# A minibinder against DNA polymerase III subunit chi

The surface this binder covers is made mostly of loops, with a few helical residues alongside, and it mixes aromatic and polar side chains. It belongs to DNA polymerase III subunit chi from Sphingomonadales, and the sequence shown may be one domain of that protein.

Target sequence: MQADFYLLETGGPELALAPLAGKVLETGGRLLVVAGEAGARERISQALWSAGATSFLANGIAGGDHDARQPILIAQDVAPANGARFLALADGVWREPGEGDFDRVLLVFGEAERAAARETWRLLKGREGWACRFYRREGRKWTQAG

The binder is a helical miniprotein of 69 residues that meets the target with helix 2, helix 3 and the loop between them.

Starting binder: SEEEELKEEEKELLEQIDKILAKIPDKEKVDENRDFVMSLPLKERVKQLRHFLKYVRGVLAKQEAKRAQ

Predicted starting complex, target first:
Amino acid sequence: MQADFYLLETGGPELALAPLAGKVLETGGRLLVVAGEAGARERISQALWSAGATSFLANGIAGGDHDARQPILIAQDVAPANGARFLALADGVWREPGEGDFDRVLLVFGEAERAAARETWRLLKGREGWACRFYRREGRKWTQAG
Amino acid sequence: SEEEELKEEEKELLEQIDKILAKIPDKEKVDENRDFVMSLPLKERVKQLRHFLKYVRGVLAKQEAKRAQ
Repeated sequence: MQADFYLLETGGPELALAPLAGKVLETGGRLLVVAGEAGARERISQALWSAGATSFLANGIAGGDHDARQPILIAQDVAPANGARFLALADGVWREPGEGDFDRVLLVFGEAERAAARETWRLLKGREGWACRFYRREGRKWTQAG
Repeated sequence: SEEEELKEEEKELLEQIDKILAKIPDKEKVDENRDFVMSLPLKERVKQLRHFLKYVRGVLAKQEAKRAQ
């Protein structure tokens, strides 16, 4: 399992989510985005719709009639109803991928969640079969820093 | 009614979208996105058509900027 840790020093989680979603959809894949608060899910949805003039990051908040058809599903819990193989934890709270068939999990976190994210990093680095990477933003680019 | 208002908005959005699509060659990806949006139930479909209109405007604008060079 690949776990990618994205530190938000400024701005919202869409700074990591939009480039990720763009790459996932380009390959024909699907994404599950998880955030516990309804307001956060709504803000993420709106930000993905506004990500770029020529991008179409089609998404829906879970609980609608067509969850299974959404290329990007935004949910409260890790429940890949759209068949996603990519998981993004967008509120800095670690959640186990569970029984989902994910190829990669991302944890997007701010300064308030940094200590908890560091503990999660230590746990996952000690877990057999897991690889962890750490990314920070340099200018407008995400750069691997660990 | 909300349903009638949504159907009227859908008609106006599709009218504008279709005019733009007529100007876009090689629109396979755009057509795939349109087919997805049109598969949704009315309320969600209209919500996503508002975004789709912005998207096709962006695609056309990029195409026209290239031809001006």

All structures and binding outcomes here are computed, not measured. Each variant makes one mutation in the reference, meaning the best design so far, which is initially the starting binder. Mutations are always in the binder.

## The edge near target R69 and Q70

Good or bad for binding: S39→M, at the end of helix 2?

Prediction: Bad, by a wide margin. Binder S39 forms a hydrogen bond with target R69, whereas methionine only rests against that arginine. Elsewhere, binder H51 gains a contact with target S50, and binder K62 loses its contact with target T54. A small hydroxyl probably suits the charged arginine better than a long, nonpolar chain does.

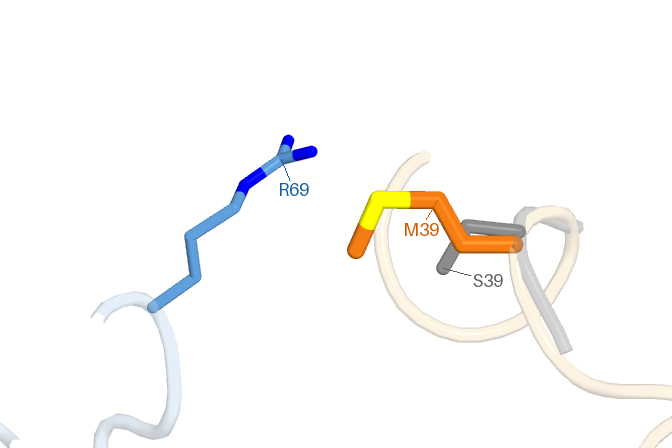
S39→M beside target R69, with the old binder laid onto the new pose, the old side chain gray, the new one orange and the target residue blue. Dashes in these pictures mark polar contacts in a single prediction; some don't hold up in repeat predictions, and the text doesn't count them.

Does the E44→Q variant, early in helix 3, represent an improvement in binding?

Prediction: No, a large regression. Binder E44 only grazes target N59 and Q70, yet with glutamine the binder has no reliable modelled position on the target. The mutation keeps the size and removes a negative charge, so that charge may matter, but such light contacts do not explain so large a loss.

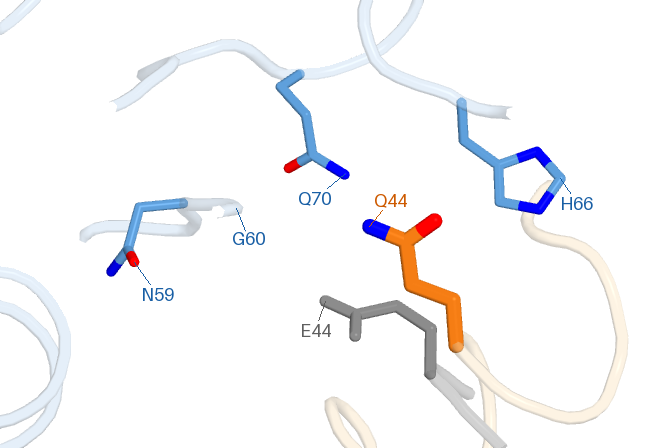
E44→Q with target N59, G60, H66 and Q70.

## Around target F56

Which direction does binding move with F52→W, in helix 3?

Prediction: Sharply downward. Binder F52 lies against target F56, pairing two aromatic rings. Tryptophan is also aromatic, but the variant yields no convincing complex. Its larger double ring may not fit among the other binder side chains that surround target F56.

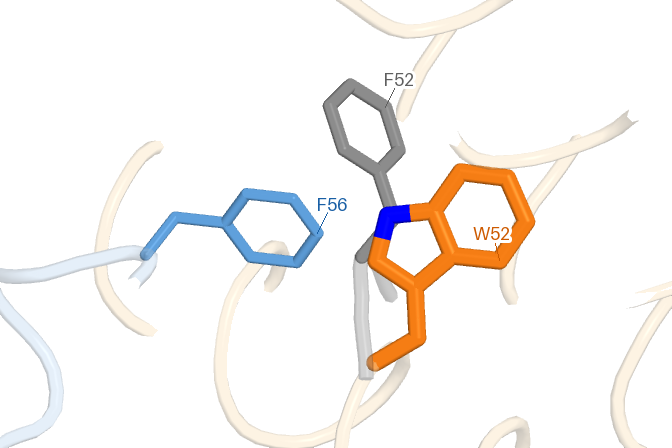
F52→W next to target F56.

How should the F52→M variant rank against the reference in binding the target?

Prediction: Far below it. Methionine keeps the position hydrophobic, but it gives up the ring that meets target F56, and the binder's placement becomes uncertain. Together with the tryptophan result, this suggests that the site depends on phenylalanine's particular size and flat shape.

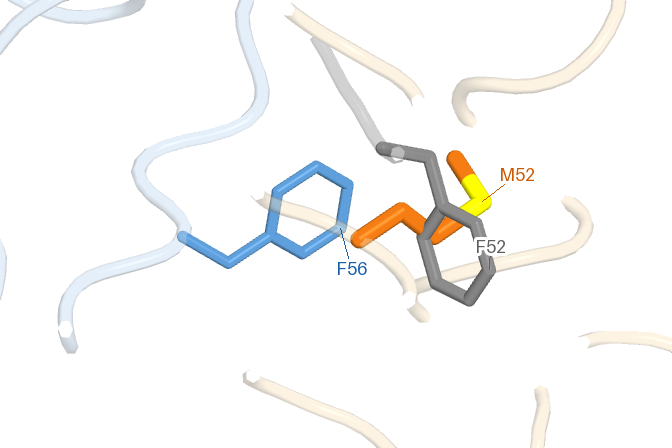
F52→M next to target F56.

Does V37→A, in helix 2, improve binding to the target?

Prediction: No, it makes binding much worse. Binder V37 also presses against target F56, and with alanine no dependable binding arrangement emerges. Alanine generally favors helices, so the likelier cost is the loss of two methyl groups that help enclose the target's ring.

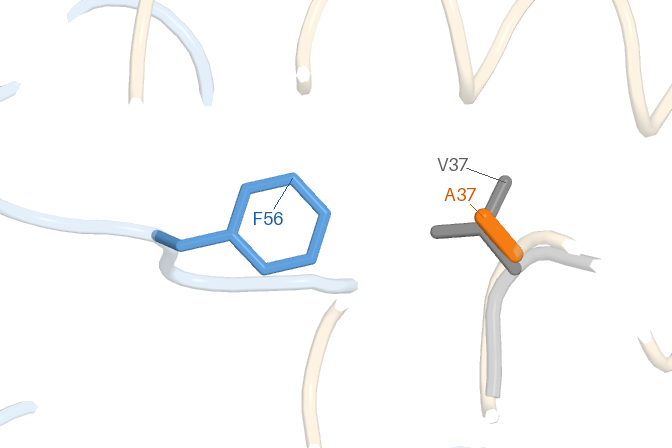
V37→A beside target F56.

Good or bad for binding: N33→D, one turn earlier in helix 2?

Prediction: Very bad. The neutral amide of binder N33 sits against target F56, while the aspartate variant cannot be placed with confidence. The two side chains have nearly the same shape, which points to the cost of putting a negative charge beside a nonpolar ring. The starting binder remains the reference.

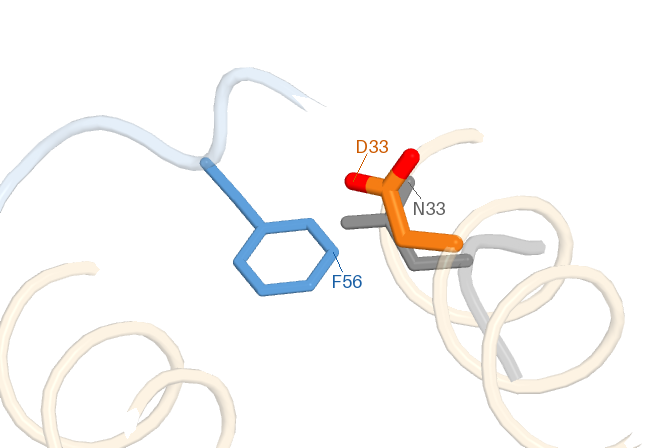
N33→D beside target F56.

## Along the binder's two contact helices

Does the G58→Q variant, in helix 3, represent an improvement in binding?

Prediction: No, a regression. Binder G58 just brushes target A53 and T54, and glutamine makes a fuller contact with that alanine. Added contact need not help. One possibility is that glycine, having no side chain, lets the helix lie more comfortably against this target loop.

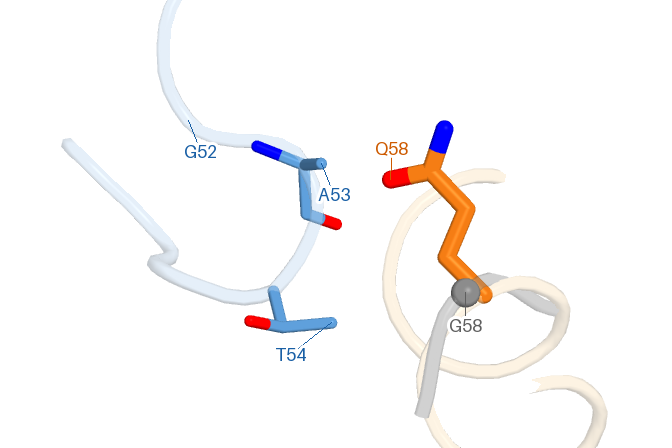
G58→Q with target G52, A53 and T54.

Which direction does binding move with H51→Y, in helix 3?

Prediction: Steeply downward. Binder H51 leans on target W49, and the tyrosine variant settles into no trustworthy pose. Although tyrosine can pair well with tryptophan, it is longer than histidine and may need more room than this spot offers.

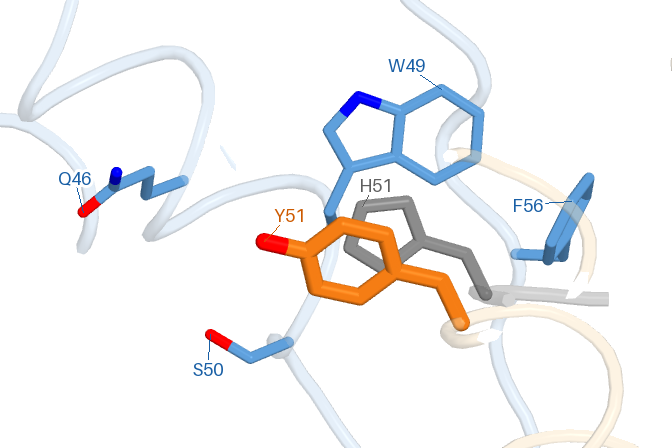
H51→Y among target Q46, W49, S50 and F56.

How should the V37→T variant rank against the reference for binding?

Prediction: Below it. Threonine has valine's branched shape but replaces one methyl with a hydroxyl, and the contact with target F56 fades to a light touch. The loss is smaller than with alanine, suggesting that both bulk and nonpolar character count here and that threonine preserves the bulk.

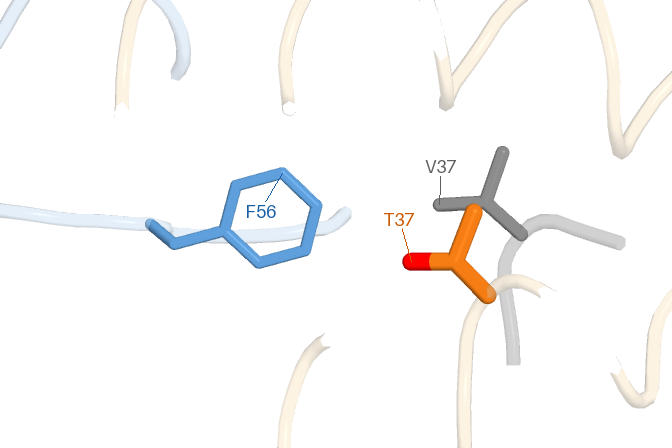
V37→T beside target F56.

Does L40→Q, in the loop between helices 2 and 3, improve binding?

Prediction: No, it makes binding worse. Binder L40 rests on target H66. Glutamine loses that contact and only skims target R69. Leucine's nonpolar branches probably cover the histidine ring better than a flexible amide that is readily surrounded by water.

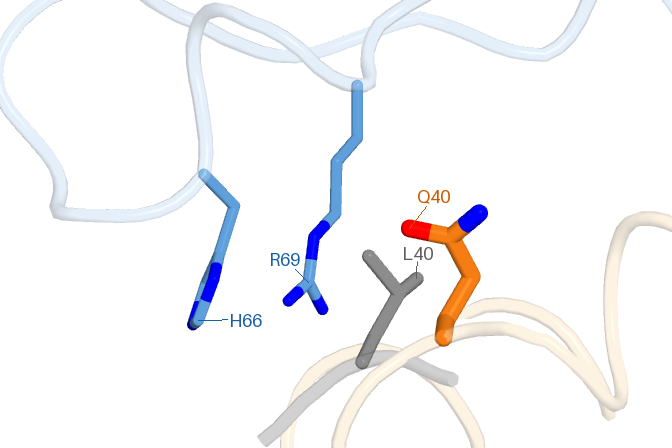
L40→Q with target H66 and R69.

Good or bad for binding: Y55→F, in helix 3?

Prediction: Bad, and severely so. Binder Y55 lies across target T54, S55 and F56, and phenylalanine touches the same residues, so the contacts do not account for the drop. The only chemical difference is the hydroxyl, which may serve some polar role beside this target loop.

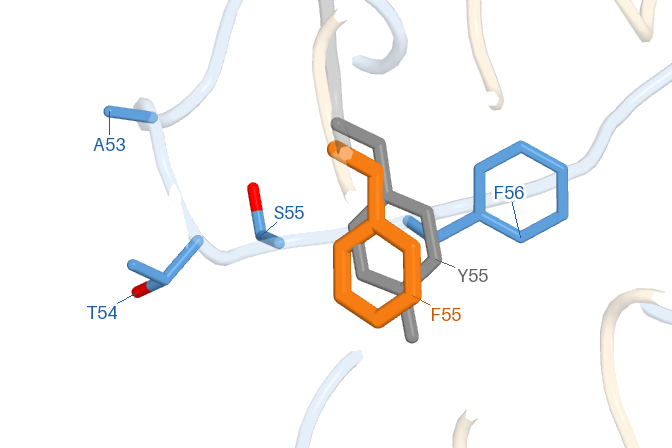
Y55→F with target A53, T54, S55 and F56.

Does the F36→M variant, in helix 2, represent an improvement in binding?

Prediction: No, a major regression. Binder F36 spans target A58, R69, Q70 and P71. With methionine, the modelled complex is too uncertain to show new contacts. A broad, rigid ring can plausibly bridge this patch in a way that a thin, flexible chain cannot.

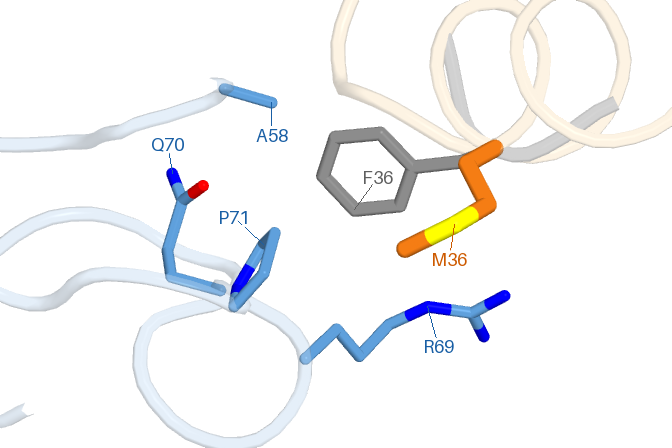
F36→M laid onto the earlier design's pose, with target A58, R69, Q70 and P71.

Which direction does binding move with Y55→N?

Prediction: Far downward. Asparagine is polar but lacks the ring that covers target T54, S55 and F56, and the variant has no well-defined pose. Since phenylalanine also fares poorly, the position appears to need both the ring and its hydroxyl. The reference is still the starting binder.

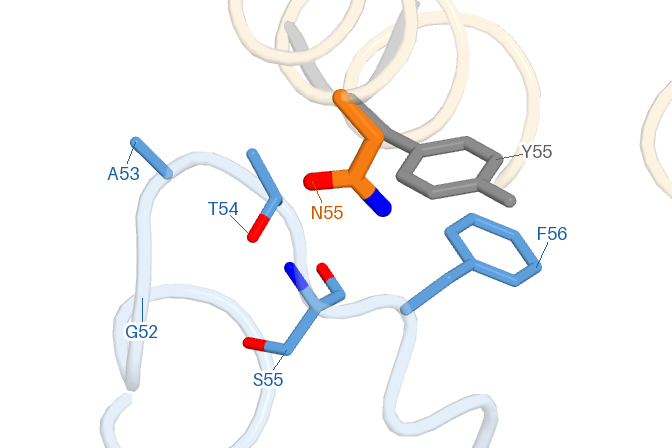
Y55→N laid onto the earlier design's pose, with target G52 through F56.

## Target W49 to F56, and the binder's periphery

How should the Q48→F variant, in helix 3, rank against the reference for binding?

Prediction: Above it. Binder Q48 contacts target W49. Phenylalanine keeps that contact and also reaches target A58, which binder F36 no longer touches. An aromatic ring probably matches the nonpolar surfaces of tryptophan and alanine better than an amide does. Q48→F is carried forward in the new reference.

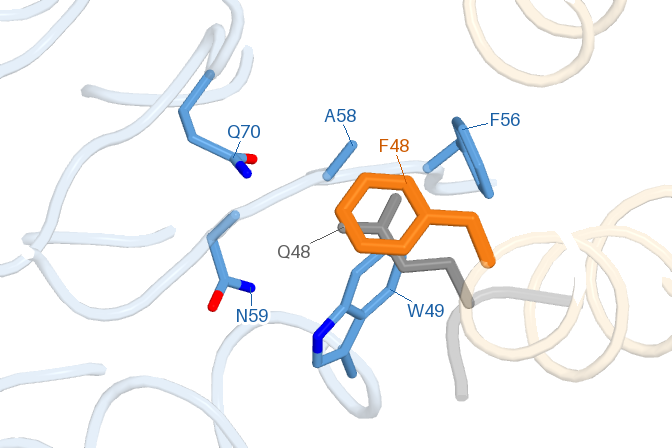
Q48→F among target W49, F56, A58, N59 and Q70.

Does N33→F improve binding to the target?

Prediction: No, it makes binding far worse. Binder N33 adjoins target F56, but putting a ring there leaves the binder without a credible fit. Crowding is a possible cause. Read alongside the aspartate result, this suggests that the position suits a compact, uncharged side chain.

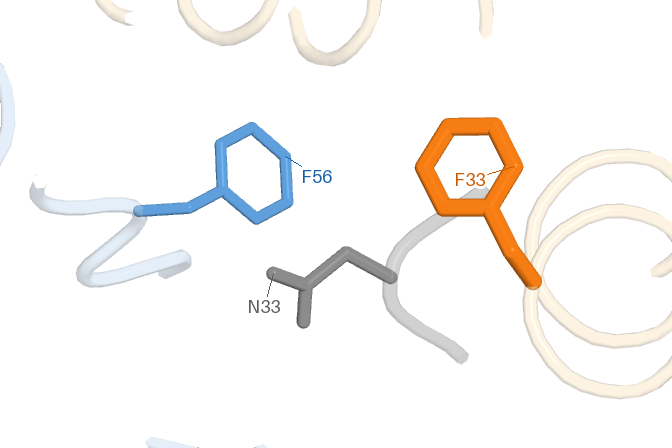
N33→F laid onto the earlier design's pose, beside target F56.

Good or bad for binding: V59→S, in helix 3?

Prediction: Very bad. In the reference, binder V59 nestles against target T54, whereas the serine variant cannot be reliably positioned. Serine is smaller and more polar, so it likely gives up nonpolar contact with the threonine.

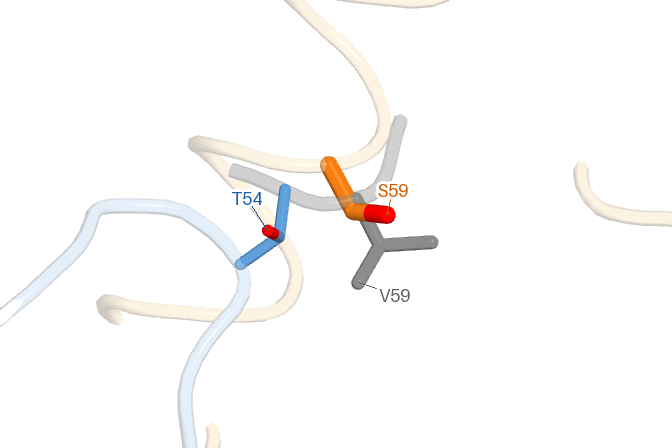
V59→S laid onto the earlier design's pose, beside target T54.

Does the K62→E variant, late in helix 3, represent an improvement in binding?

Prediction: Yes, an improvement. Lysine and glutamate both lie against target T54, so the contacts leave the gain unexplained. Reversing the charge may improve electrostatics with the target, or within this lysine- and arginine-rich end of the binder. K62→E joins Q48→F in the reference.

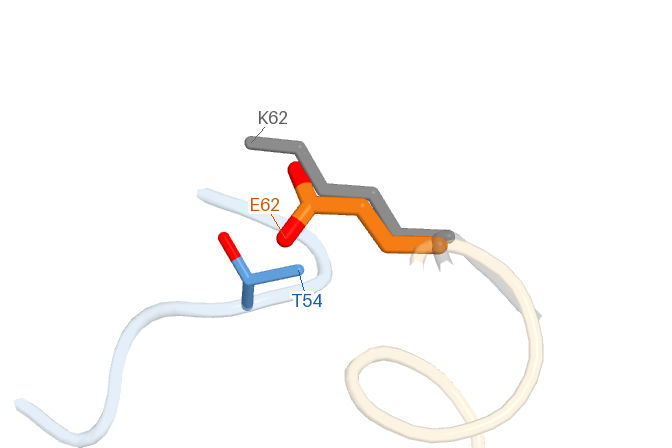
K62→E beside target T54.

Which direction does binding move with K23→R, in helix 1?

Prediction: Nowhere; it stays about flat. Neither lysine nor arginine makes a lasting contact with the target here, although binder E44 picks up a contact with target H66 elsewhere. Little change is reasonable for a swap that keeps the charge and lies off the interface. The mutation is not kept.

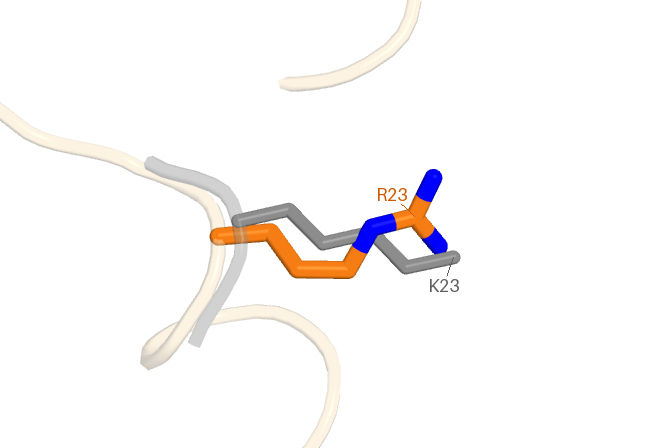
K23→R, with no target residue close enough to be drawn.

## The whole interface

The best design overall carries Q48→F/K62→E. It is predicted to bind better than the starting binder, and its interface is modelled with confidence.

Final binder: SEEEELKEEEKELLEQIDKILAKIPDKEKVDENRDFVMSLPLKERVKFLRHFLKYVRGVLAEQEAKRAQ

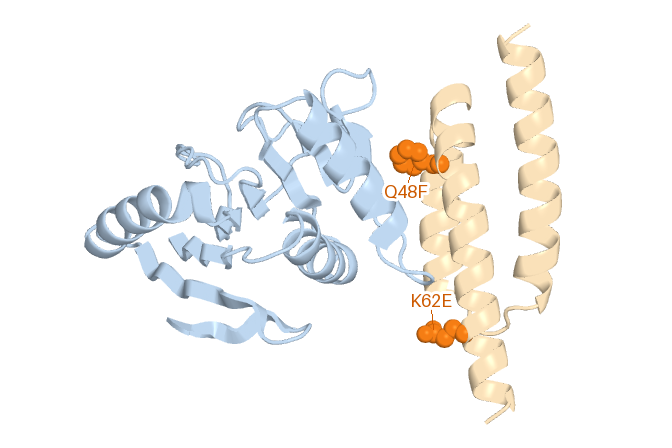
The whole final complex, with the target pale blue, the binder pale orange and the side chains changed by Q48→F/K62→E as orange spheres.

The predictions favor a binder that surrounds target F56 with closely fitted side chains: compact, neutral N33, branched, nonpolar V37, and the rings of F52 and Y55. Binder Y55 also covers target T54 and S55, and it does best with its hydroxyl intact. Facing target W49, the favored binder residues are H51 and a hydrophobic F48 that extends to target A58. Near target A53 and T54, they are the tiny G58, nonpolar V59 and acidic E62.

Across the rest of the site, the predictions favor the ring of binder F36 against target P71 and leucine over glutamine at binder position 40, with neighboring P41 resting on target H66. Polar partners complete this edge in the final model, where binder S39 hydrogen-bonds to target R69 and binder E44 to target Q70.

The same predictions argue against adding bulk, charge or polarity around target F56, trimming the side chains that enclose it, or giving up the hydroxyl of binder S39 or the charge of binder E44. Even mutations that look conservative can be costly at these positions.